Scientist: The target is a Big-1 domain-containing protein from Desulforhabdus amnigena: MMALDAGALPLSGTATFRRFSNGVNDVPIGAGVFNGGQVNFELPALSIIQVIVPLDSSTSPASETHVSGIAMSYQQKGKNYRAAATVTIGDAKGGSVSGATVHGMFSGATSDSVSGVTDGSGQITLNSSSTRQSGTWTFCVTDVVRAGWTYDQSANVKTCDSITTP

The starting antibody Fv, numbered sequentially along each chain, is: VH: EVQLVESGPSLVKPSQTLSLTCSVTGDSVTSKIWNWIRKFPGNKLEFMGYIFPDGYVIYKPSLKSRISITRDTSKNQYFLQLNSVTAEDTATYYCARTVFISGEGIFAMDYWGQGTSVTVSS VL: DIQMTQTTSSLSASLGDGITISCRASQDISNYLNWYQQKPDGTVKLLIYYASKLQSGVPSRFSGSGSGTDYSLTISNLEQEDIATYFCQQMRNWLATFGGGTKLEIK

Computed backbone of the complex, before any changes:
């Protein structure tokens, strides 16, 4: 029993096996299904086995992230205002994505670049600097980073949101 | 009154690094989003990358392995380095400012430099 | 990447005419579409943002329209200064992409 490990390649689906031995070439000898990035096969004695792995883009989408929500709030302490943006990161199946670094930018009443990592519910709250000026903040997500995942900004429910203090 | 001026060599040899400077007046390189764009022969424009107020950078994925965007806040300048150039990197290079225009997350490149022509040739 | 297509590479028109330049996106960009003018001397200016919003200082004879995947720039009462190449740009996401440009010449 031998195993082919696909390593970091995003391969899925069915591999086919072809044998080359004893003056007989390109003989189909079986198929296997990837399980945990590996496929098992039998290696006949004195043989060379070609493992053909089709790329199957019709399977479940690769791990993807998108912004599924932004909730804005503000706090007032004395004459100072501060905005907060609670960002929710989801995947293509409606699940929450924890451990994603969210980069964002406040503009308007203040100008701030901020980042943080989503918690177990796929949320992070990012804060602006404080100001004595009443006004409007706009917050935009500028990037979402999770190793091995793809950020699909086109799937965002919203990328930006705003809040105005009284 | 915001002005951007590109500077650097007009001729670079293949396999070398292209290095360009954008000098900014009328605004701070730490207050907005600053980017590089190039225009190829045949008028095709290509976005290359952004540098954000905190120094975070987004690169076009196809360039990521050989591009670097940095800045010098004391000189109010930001820079492009493009490694391992080929003749296909021959273009006019522009720096530009990107801003959020309204509360709906609308952004645009509202000020552009004049462009600097770069030829990659032996 | 979101592909932006300007199928007309050049147009010729007379002073005082109106023209329309088309731009099509490969997917819905929800009006995150900007228009730029590049004059023959190389100068680039933002004209229109968010499909239809006029940038400060741009003459009102410029207008933008469209939605979804199909967008247009209209220039009425053409003037000599309107000789330029016009580019559309999507900014639905940070990976901005541009149309191939439409060169306007005035007879």
């Amino acid at each position: 029993m031998m195993a082919l490990d696909a390593g970091a390649l995003p391969l899925s689906g069915t591999a086919t096996f072809r044998r080359f031995s004893n003056g007989v070439n390109d003989v189909p000898i079986g198929a296997g299904v990837f399980n945990g990035g590996q496929v098992n096969f039998e290696l006949p004695a004195l043989s060379i086995i070609q493992v053909i792995v089709p790329l199957d883009s019709s399977t479940s989408p690769a791990s993807e992230t998108h912004v599924s929500g932004i909730a804005m709030s503000y706090q007032q302490k004395g004459k100072n205002y501060r905005a907060a943006a609670t960002v929710t990161i989801g995947d293509a199946k409606g699940g929450s994505v924890s451990g994603a670094t969210v980069h964002g930018m406040f503009s308007g009443a203040t100008s701030d670049s901020v980042s943080g990592v989503t918690d177990g519910s796929g949320q992070i709250t990012l804060n602006s600097s404080s100001t004595r000026q009443s006004g409007t903040w706009t917050f935009c997500v500028t990037d979402v980073v999770r190793a091995g995942w793809t950020y699909d900004q086109s799937a965002n429910v919203k990328t930006c949101d705003s809040i105005t203090t009284p | 009154e915001v002005q951007l001026v590109e500077s650097g060599p007009s001729l670079v040899k293949p396999s070398q690094t292209l290095s360009l400077t954008c000098s900014v007046t009328g605004d701070s390189v730490t207050s907005k989003i600053w980017n590089w764009i190039r225009k190829f022969p045949g008028n095709k424009l290509e976005f290359m990358g952004y540098i954000f107020p905190d120094g975070y950078v987004i690169y076009k994925p196809s360039l990521k392995s050989r591009i670097s965007i940095t800045r010098d806040t004391s000189k109010n300048q930001y820079f492009l380095q493009l490694n391992s150039v080929t003749a296909e990197d021959t273009a006019t290079y522009y720096c530009a400012r990107t801003v959020f225009i309204s509360g709906e997350g609308i952004f645009a490149m509202d000020y552009w430099g004049q462009g600097t022509s770069v030829t990659v040739s032996s | 990447d979101i592909q932006m297509t300007q199928t007309t590479s050049s147009l010729s028109a007379s002073l005082g005419d109106g023209i329309t330049i088309s731009c099509r996106a490969s997917q819905d960009i929800s009006n995150y579409l900007n228009w730029y003018q590049q004059k023959p001397d190389g100068t680039v200016k933002l004209l229109i943002y968010y499909a239809s919003k006029l940038q400060s200082g741009v003459p009102s004879r410029f207008s933008g329209s469209g939605s979804g995947t199909d967008y247009s720039l209209t220039i009425s009462n053409l003037e000599q200064e309107d000789i330029a190449t016009y580019f559309c740009q999507q900014m639905r996401n940070w990976l901005a992409t541009f149309g191939g440009g439409t060169k306007l010449e005035i007879k």

All structures here are computed, so every effect on binding is a prediction rather than a measurement.

What does VH Asp54 to His do to the predicted strength of the complex?

Colleague: It weakens it greatly. Asp54, in CDR-H2, rests against target Ser113, while the variant has no reliable placement on the target. A bulkier ring or the lost negative charge may be responsible.

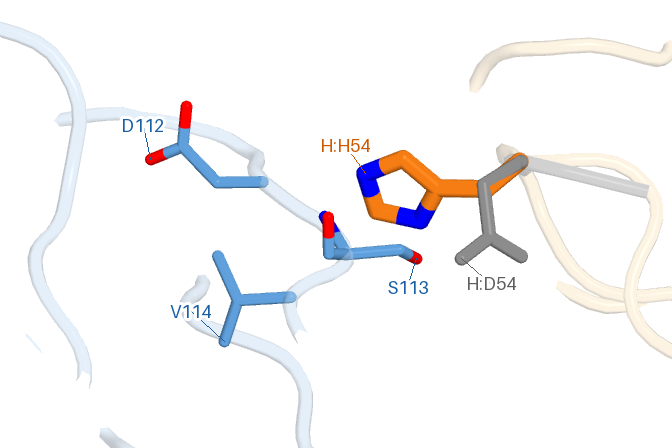
VH Asp54 to His, overlaid on the earlier pose near target Asp112, Ser113 and Val114, with the old side chain gray, the new one orange and target residues blue. The close-ups each come from a single predicted structure, whose polar contacts are dashed; the text goes by what most predictions agree on, which may be fewer bonds.

Scientist: Does VL Leu95 to Arg leave binding intact?

Colleague: Yes, and it improves predicted binding, making this the running best. Neither side chain at this CDR-L3 position touches the target consistently, so direct contacts don't explain the gain. Elsewhere, VH Phe52 picks up target Met105.

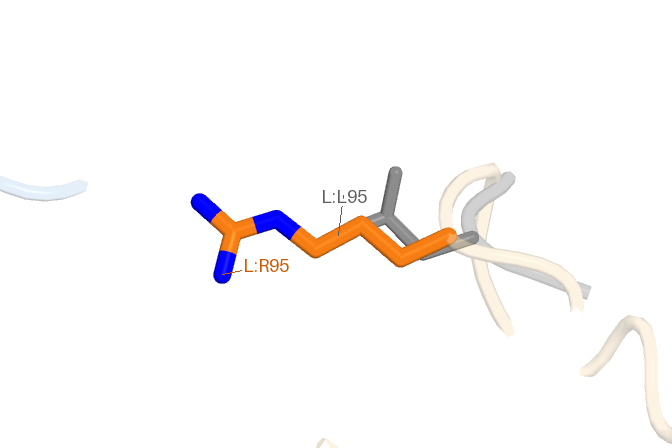
VL Leu95 to Arg, with no target residue near enough to draw.

Scientist: What is the expected affinity change for VH Gly103 to Ser with VL Trp94 to Ile?

Colleague: A large increase, and both mutations join Arg95 in the running best. Gly103, in CDR-H3, only grazes the target, and Ser103 makes no lasting contact. In CDR-L3, Ile94 still sits against target Thr142 but gives up tryptophan's hydrogen bond to that residue's backbone.

Nearby, VH Phe100 gains packing on target Met105, and VH Ser102 meets target Ser107 and forms a backbone hydrogen bond to target Thr138. VL Asn93 eases off target Gln153. CDR-H3 may be better seated, though neither mutation can be credited alone.

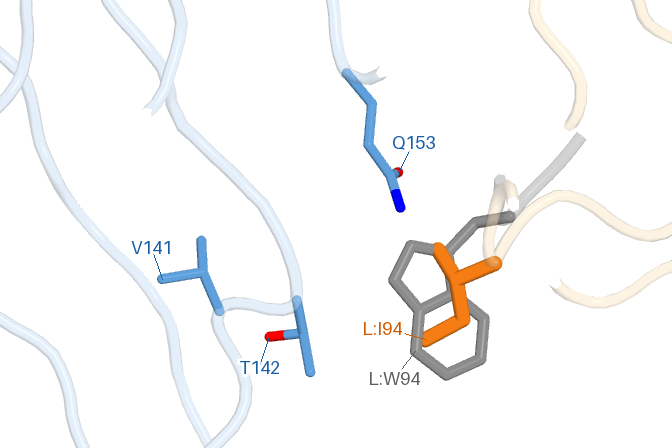
VL Trp94 to Ile beside target Val141, Thr142 and Gln153.

Scientist: Is the variant with VH Phe100 to Trp and VL Asn93 to Lys a poorer binder than the running best?

Colleague: Yes, it is predicted to be far poorer, with no dependable pose. Phe100, in CDR-H3, lies across target Met105, Ser107, Thr138 and Cys140, whereas Asn93, in CDR-L3, just brushes target Gln153. The larger indole may not fit those strands, but the lysine could also contribute.

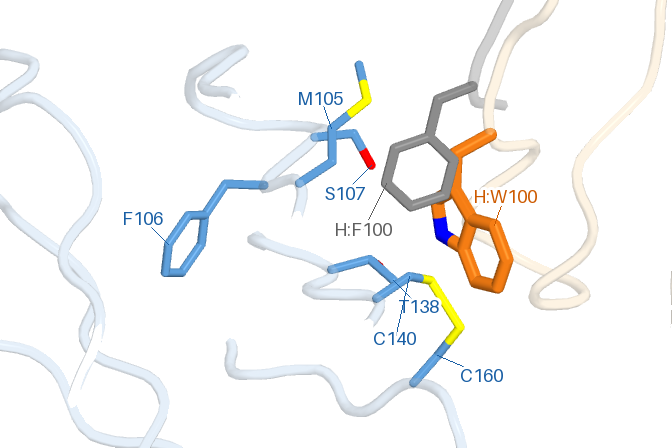
VH Phe100 to Trp among target Met105, Ser107, Thr138 and Cys140.

Scientist: What is the net effect of VH Phe107 to Trp with VL Asn93 to Met?

Colleague: A large net loss in modelled binding. Phe107, in CDR-H3, touches target Cys140, while Trp107 leans on target Met105. Met93 reaches the target's helical Gln153 and Ser154. However, VH Phe100 loses Met105, and VH Ser102 loses its contacts with target Ser107 and Thr138. The new packing seems to come at the expense of the existing CDR-H3 fit.

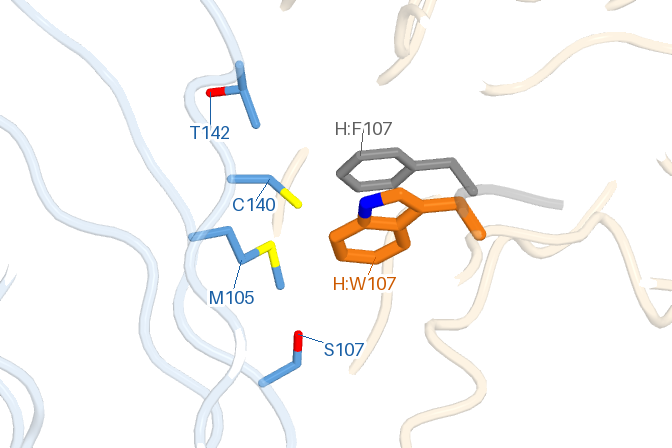
VH Phe107 to Trp near target Met105, Ser107, Cys140 and Thr142.

Scientist: What do VH Tyr56 to Trp and VH Ser102 to Leu do to the strength of the complex?

Colleague: They are predicted to weaken it sharply. In CDR-H2, Trp56 keeps tyrosine's contact with target His103 and a hydrogen bond to target Asp143, but its other packing shifts from Asp143 to target Val145. In CDR-H3, Leu102 touches the target's loop residue Gly108, giving up Ser107 and the backbone bond to Thr138. VH Phe100 also loses target Met105. Either mutation could account for the drop.

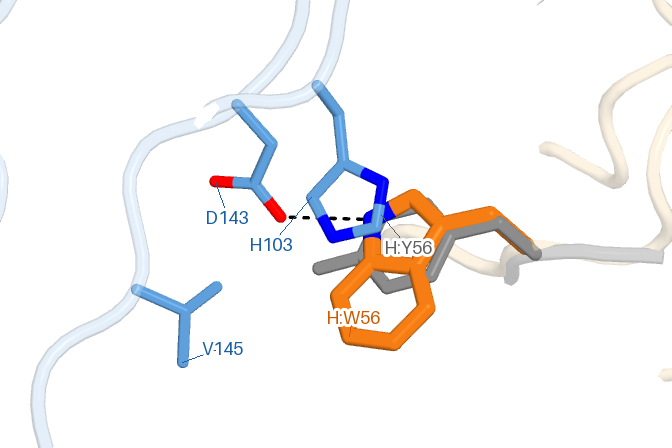
VH Tyr56 to Trp beside target His103, Asp143 and Val145.

Scientist: Do VH Ile33 to Thr and VL Ile94 to Phe leave binding intact?

Colleague: No, they impair predicted binding. Ile33, in CDR-H1, presses on target Met105, which the smaller, more polar threonine hardly reaches. Phe94 stays against target Thr142. In the running best, VL Arg95 now has a salt bridge to target Asp143, and this variant breaks it. Those losses apparently outweigh new packing of VH Phe107 on Met105 and VL Asn93 on target Gln153.

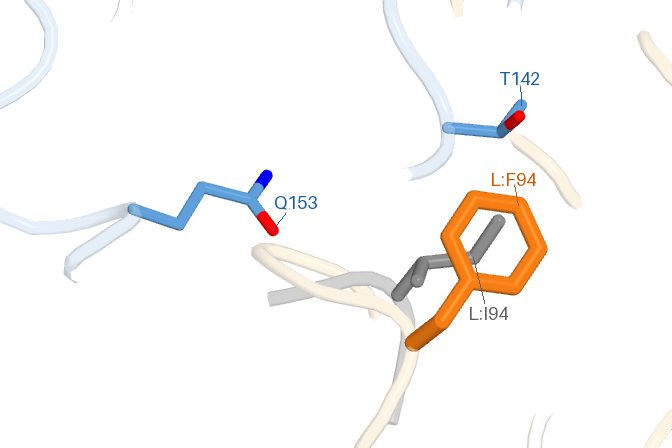
VL Ile94 to Phe beside target Thr142 and Gln153.

Scientist: What affinity change is expected for VH Phe52 to Thr with VH Pro53 to Asn?

Colleague: A large decrease, and no trustworthy binding arrangement emerges. Both original CDR-H2 residues cover target Met105, and Phe52 also contacts target Thr142. Polar replacements probably suit the greasy methionine poorly, and removing proline may loosen the loop.

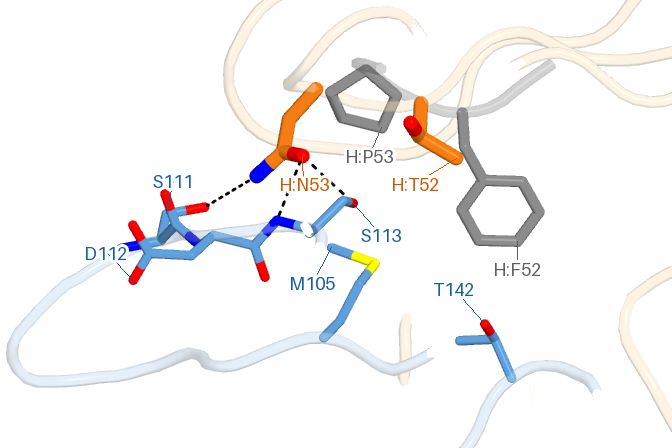
VH Phe52 to Thr and Pro53 to Asn near target Met105, Ser113 and Thr142.

Scientist: Does VH Phe52 to Asn alone give a poorer binder than the running best?

Colleague: Yes, a much poorer one by prediction, again without a reliable pose. This step isolates position 52, suggesting that a small amide cannot replace the ring's nonpolar contact with target Met105 and Thr142.

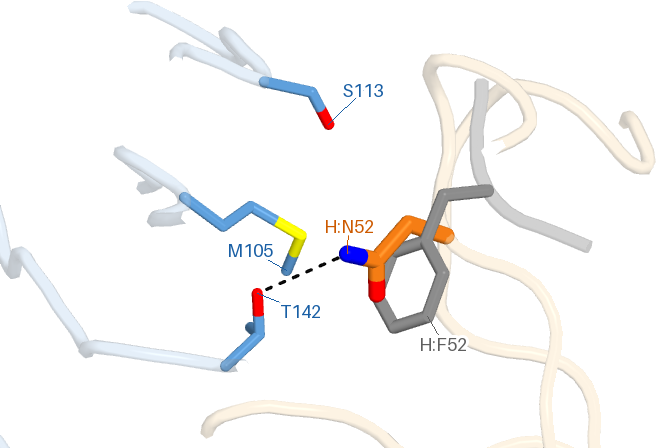
VH Phe52 to Asn near target Met105, Ser113 and Thr142.

Scientist: What is the net effect of giving the running best VH Tyr56 to Lys and VH Ser102 to Asn?

Colleague: A large net loss in computed binding. Tyr56 offers a flat ring to target His103 and a hydrogen bond to target Asp143, while Ser102 engages target Ser107 and Thr138. Lysine could in principle pair with the aspartate, but the variant cannot be placed with confidence, so the cause stays uncertain.

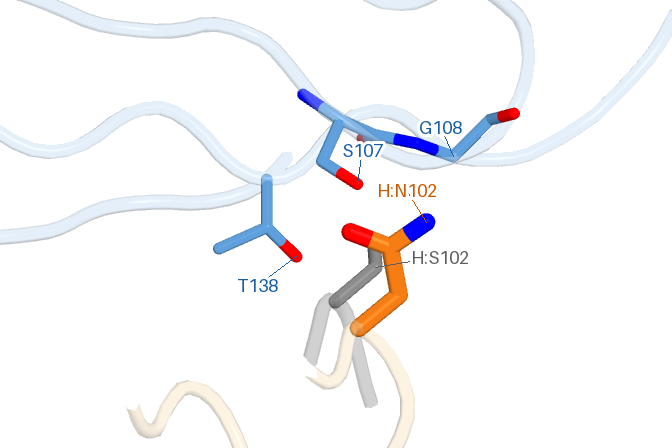
VH Ser102 to Asn, overlaid on the earlier pose near target Ser107, Gly108 and Thr138.

Scientist: What do VH Ile33 to Trp and VH Phe100 to Lys do to the strength of the complex?

Colleague: They greatly weaken the modelled complex, and the antibody sits differently. Both original residues contact target Met105. Trp33 instead meets target Thr142, and Lys100 forms a salt bridge with target Asp143. That charge pair seems a poor exchange for covering the nonpolar patch around Met105 and Cys140.

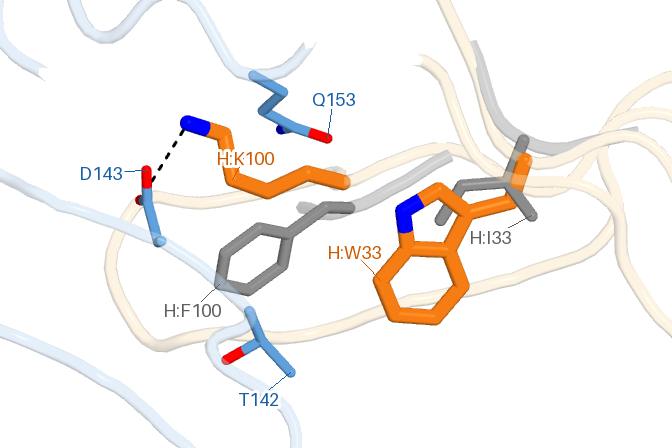
VH Ile33 to Trp and Phe100 to Lys, with the old binder overlaid on the new pose near target Thr142, Asp143 and Gln153.

Scientist: Does VH Ser102 to Tyr leave binding intact?

Colleague: Yes, predicted binding is essentially untouched, and the running best keeps serine. Tyrosine preserves the contact with target Ser107 and the backbone hydrogen bond to target Thr138. It also reaches target Gly108, with no evident benefit, so there appears to be room for a large side chain.

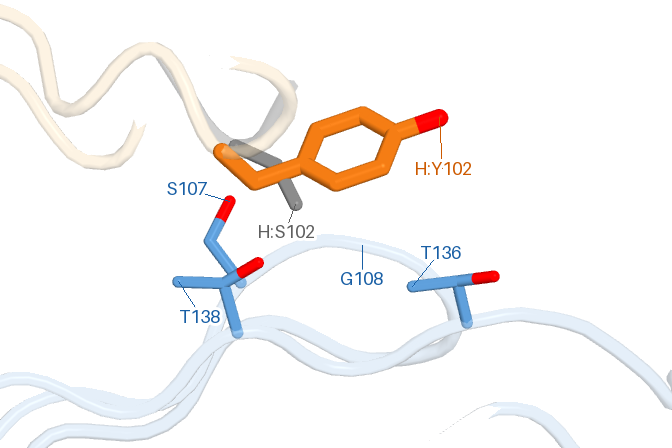
VH Ser102 to Tyr beside target Ser107, Gly108, Thr136 and Thr138.

Scientist: What is the expected affinity change for VH Phe100 to Val with VH Ser102 to Thr?

Colleague: A decrease. Val100 loses target Met105 and only skims Ser107, Thr138 and Cys140. Thr102 keeps the backbone bond but rests on target Thr138 instead of Ser107. VH Phe107 gains target Thr142, and VL Arg92 hydrogen bonds to the backbone of target Ser154, apparently without compensating. Valine may be too short, though this step doesn't separate the mutations.

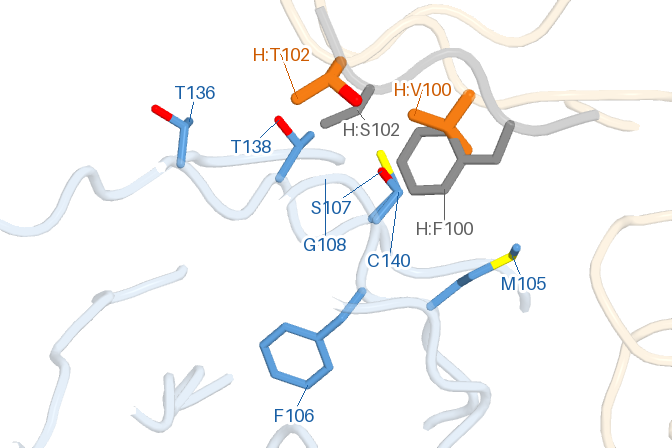
VH Phe100 to Val and Ser102 to Thr near target Met105, Ser107, Thr138 and Cys140.

Scientist: Is the VH Ser102 to Gln variant a poorer binder than the running best?

Colleague: Yes, it is predicted to be poorer. Glutamine lies against target Thr138 and hydrogen bonds to it and to the backbone of target Thr136. But serine's backbone bond and its contact with target Ser107 disappear, and VH Phe100 loses target Met105. The loop's seating may matter more than added hydrogen bonds.

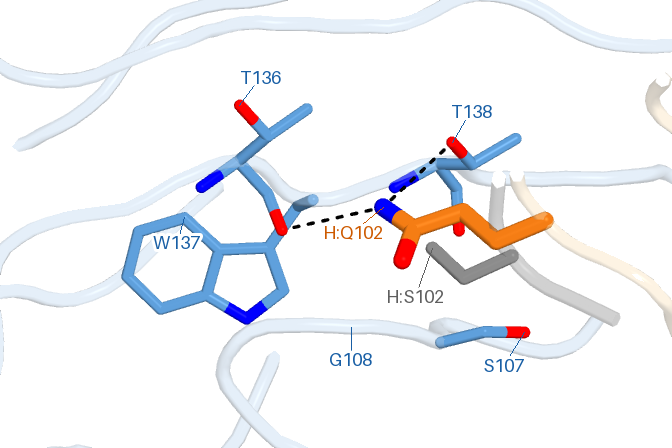
VH Ser102 to Gln beside target Ser107, Thr136 and Thr138.

Scientist: Which design is best overall?

Colleague: The one carrying VH Gly103 to Ser, VL Trp94 to Ile and VL Leu95 to Arg. It has a confidently modelled interface and is predicted to bind far better than the start: VH: EVQLVESGPSLVKPSQTLSLTCSVTGDSVTSKIWNWIRKFPGNKLEFMGYIFPDGYVIYKPSLKSRISITRDTSKNQYFLQLNSVTAEDTATYYCARTVFISSEGIFAMDYWGQGTSVTVSS VL: DIQMTQTTSSLSASLGDGITISCRASQDISNYLNWYQQKPDGTVKLLIYYASKLQSGVPSRFSGSGSGTDYSLTISNLEQEDIATYFCQQMRNIRATFGGGTKLEIK

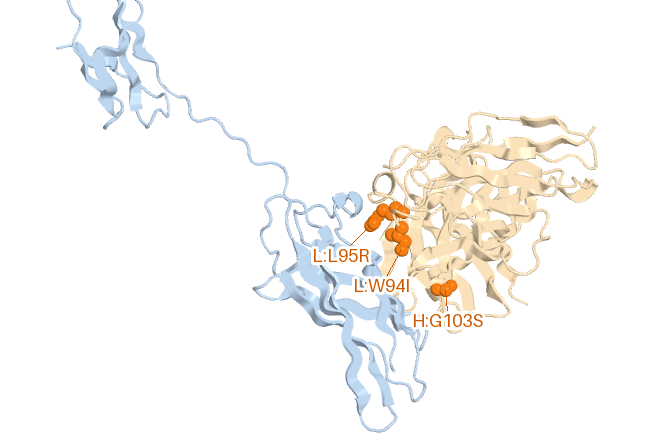
The final complex, with the target pale blue, the binder pale orange and side chains that differ from the start as orange spheres.

Scientist: What does this target want from a binder?

Colleague: The predictions favor nonpolar cover for target Met105 from VH Ile33, Phe52, Pro53 and Phe100, with VH Phe100 and Phe107 over target Cys140. They favor aspartate over histidine at VH 54, beside target Ser113. Target Asp143 takes a hydrogen bond from VH Tyr56 and a salt bridge from VL Arg95, while VL Ile94 supplies aliphatic packing on target Thr142. At VH 102, serine and tyrosine both serve, keeping the contact with target Ser107 and the backbone bond to target Thr138.

The predictions argue against small, polar or charged replacements around Met105, and against new contacts that unseat CDR-H3. Tryptophan at VH 33, 56, 100 or 107 also looks unfavorable, although each appears only alongside another mutation.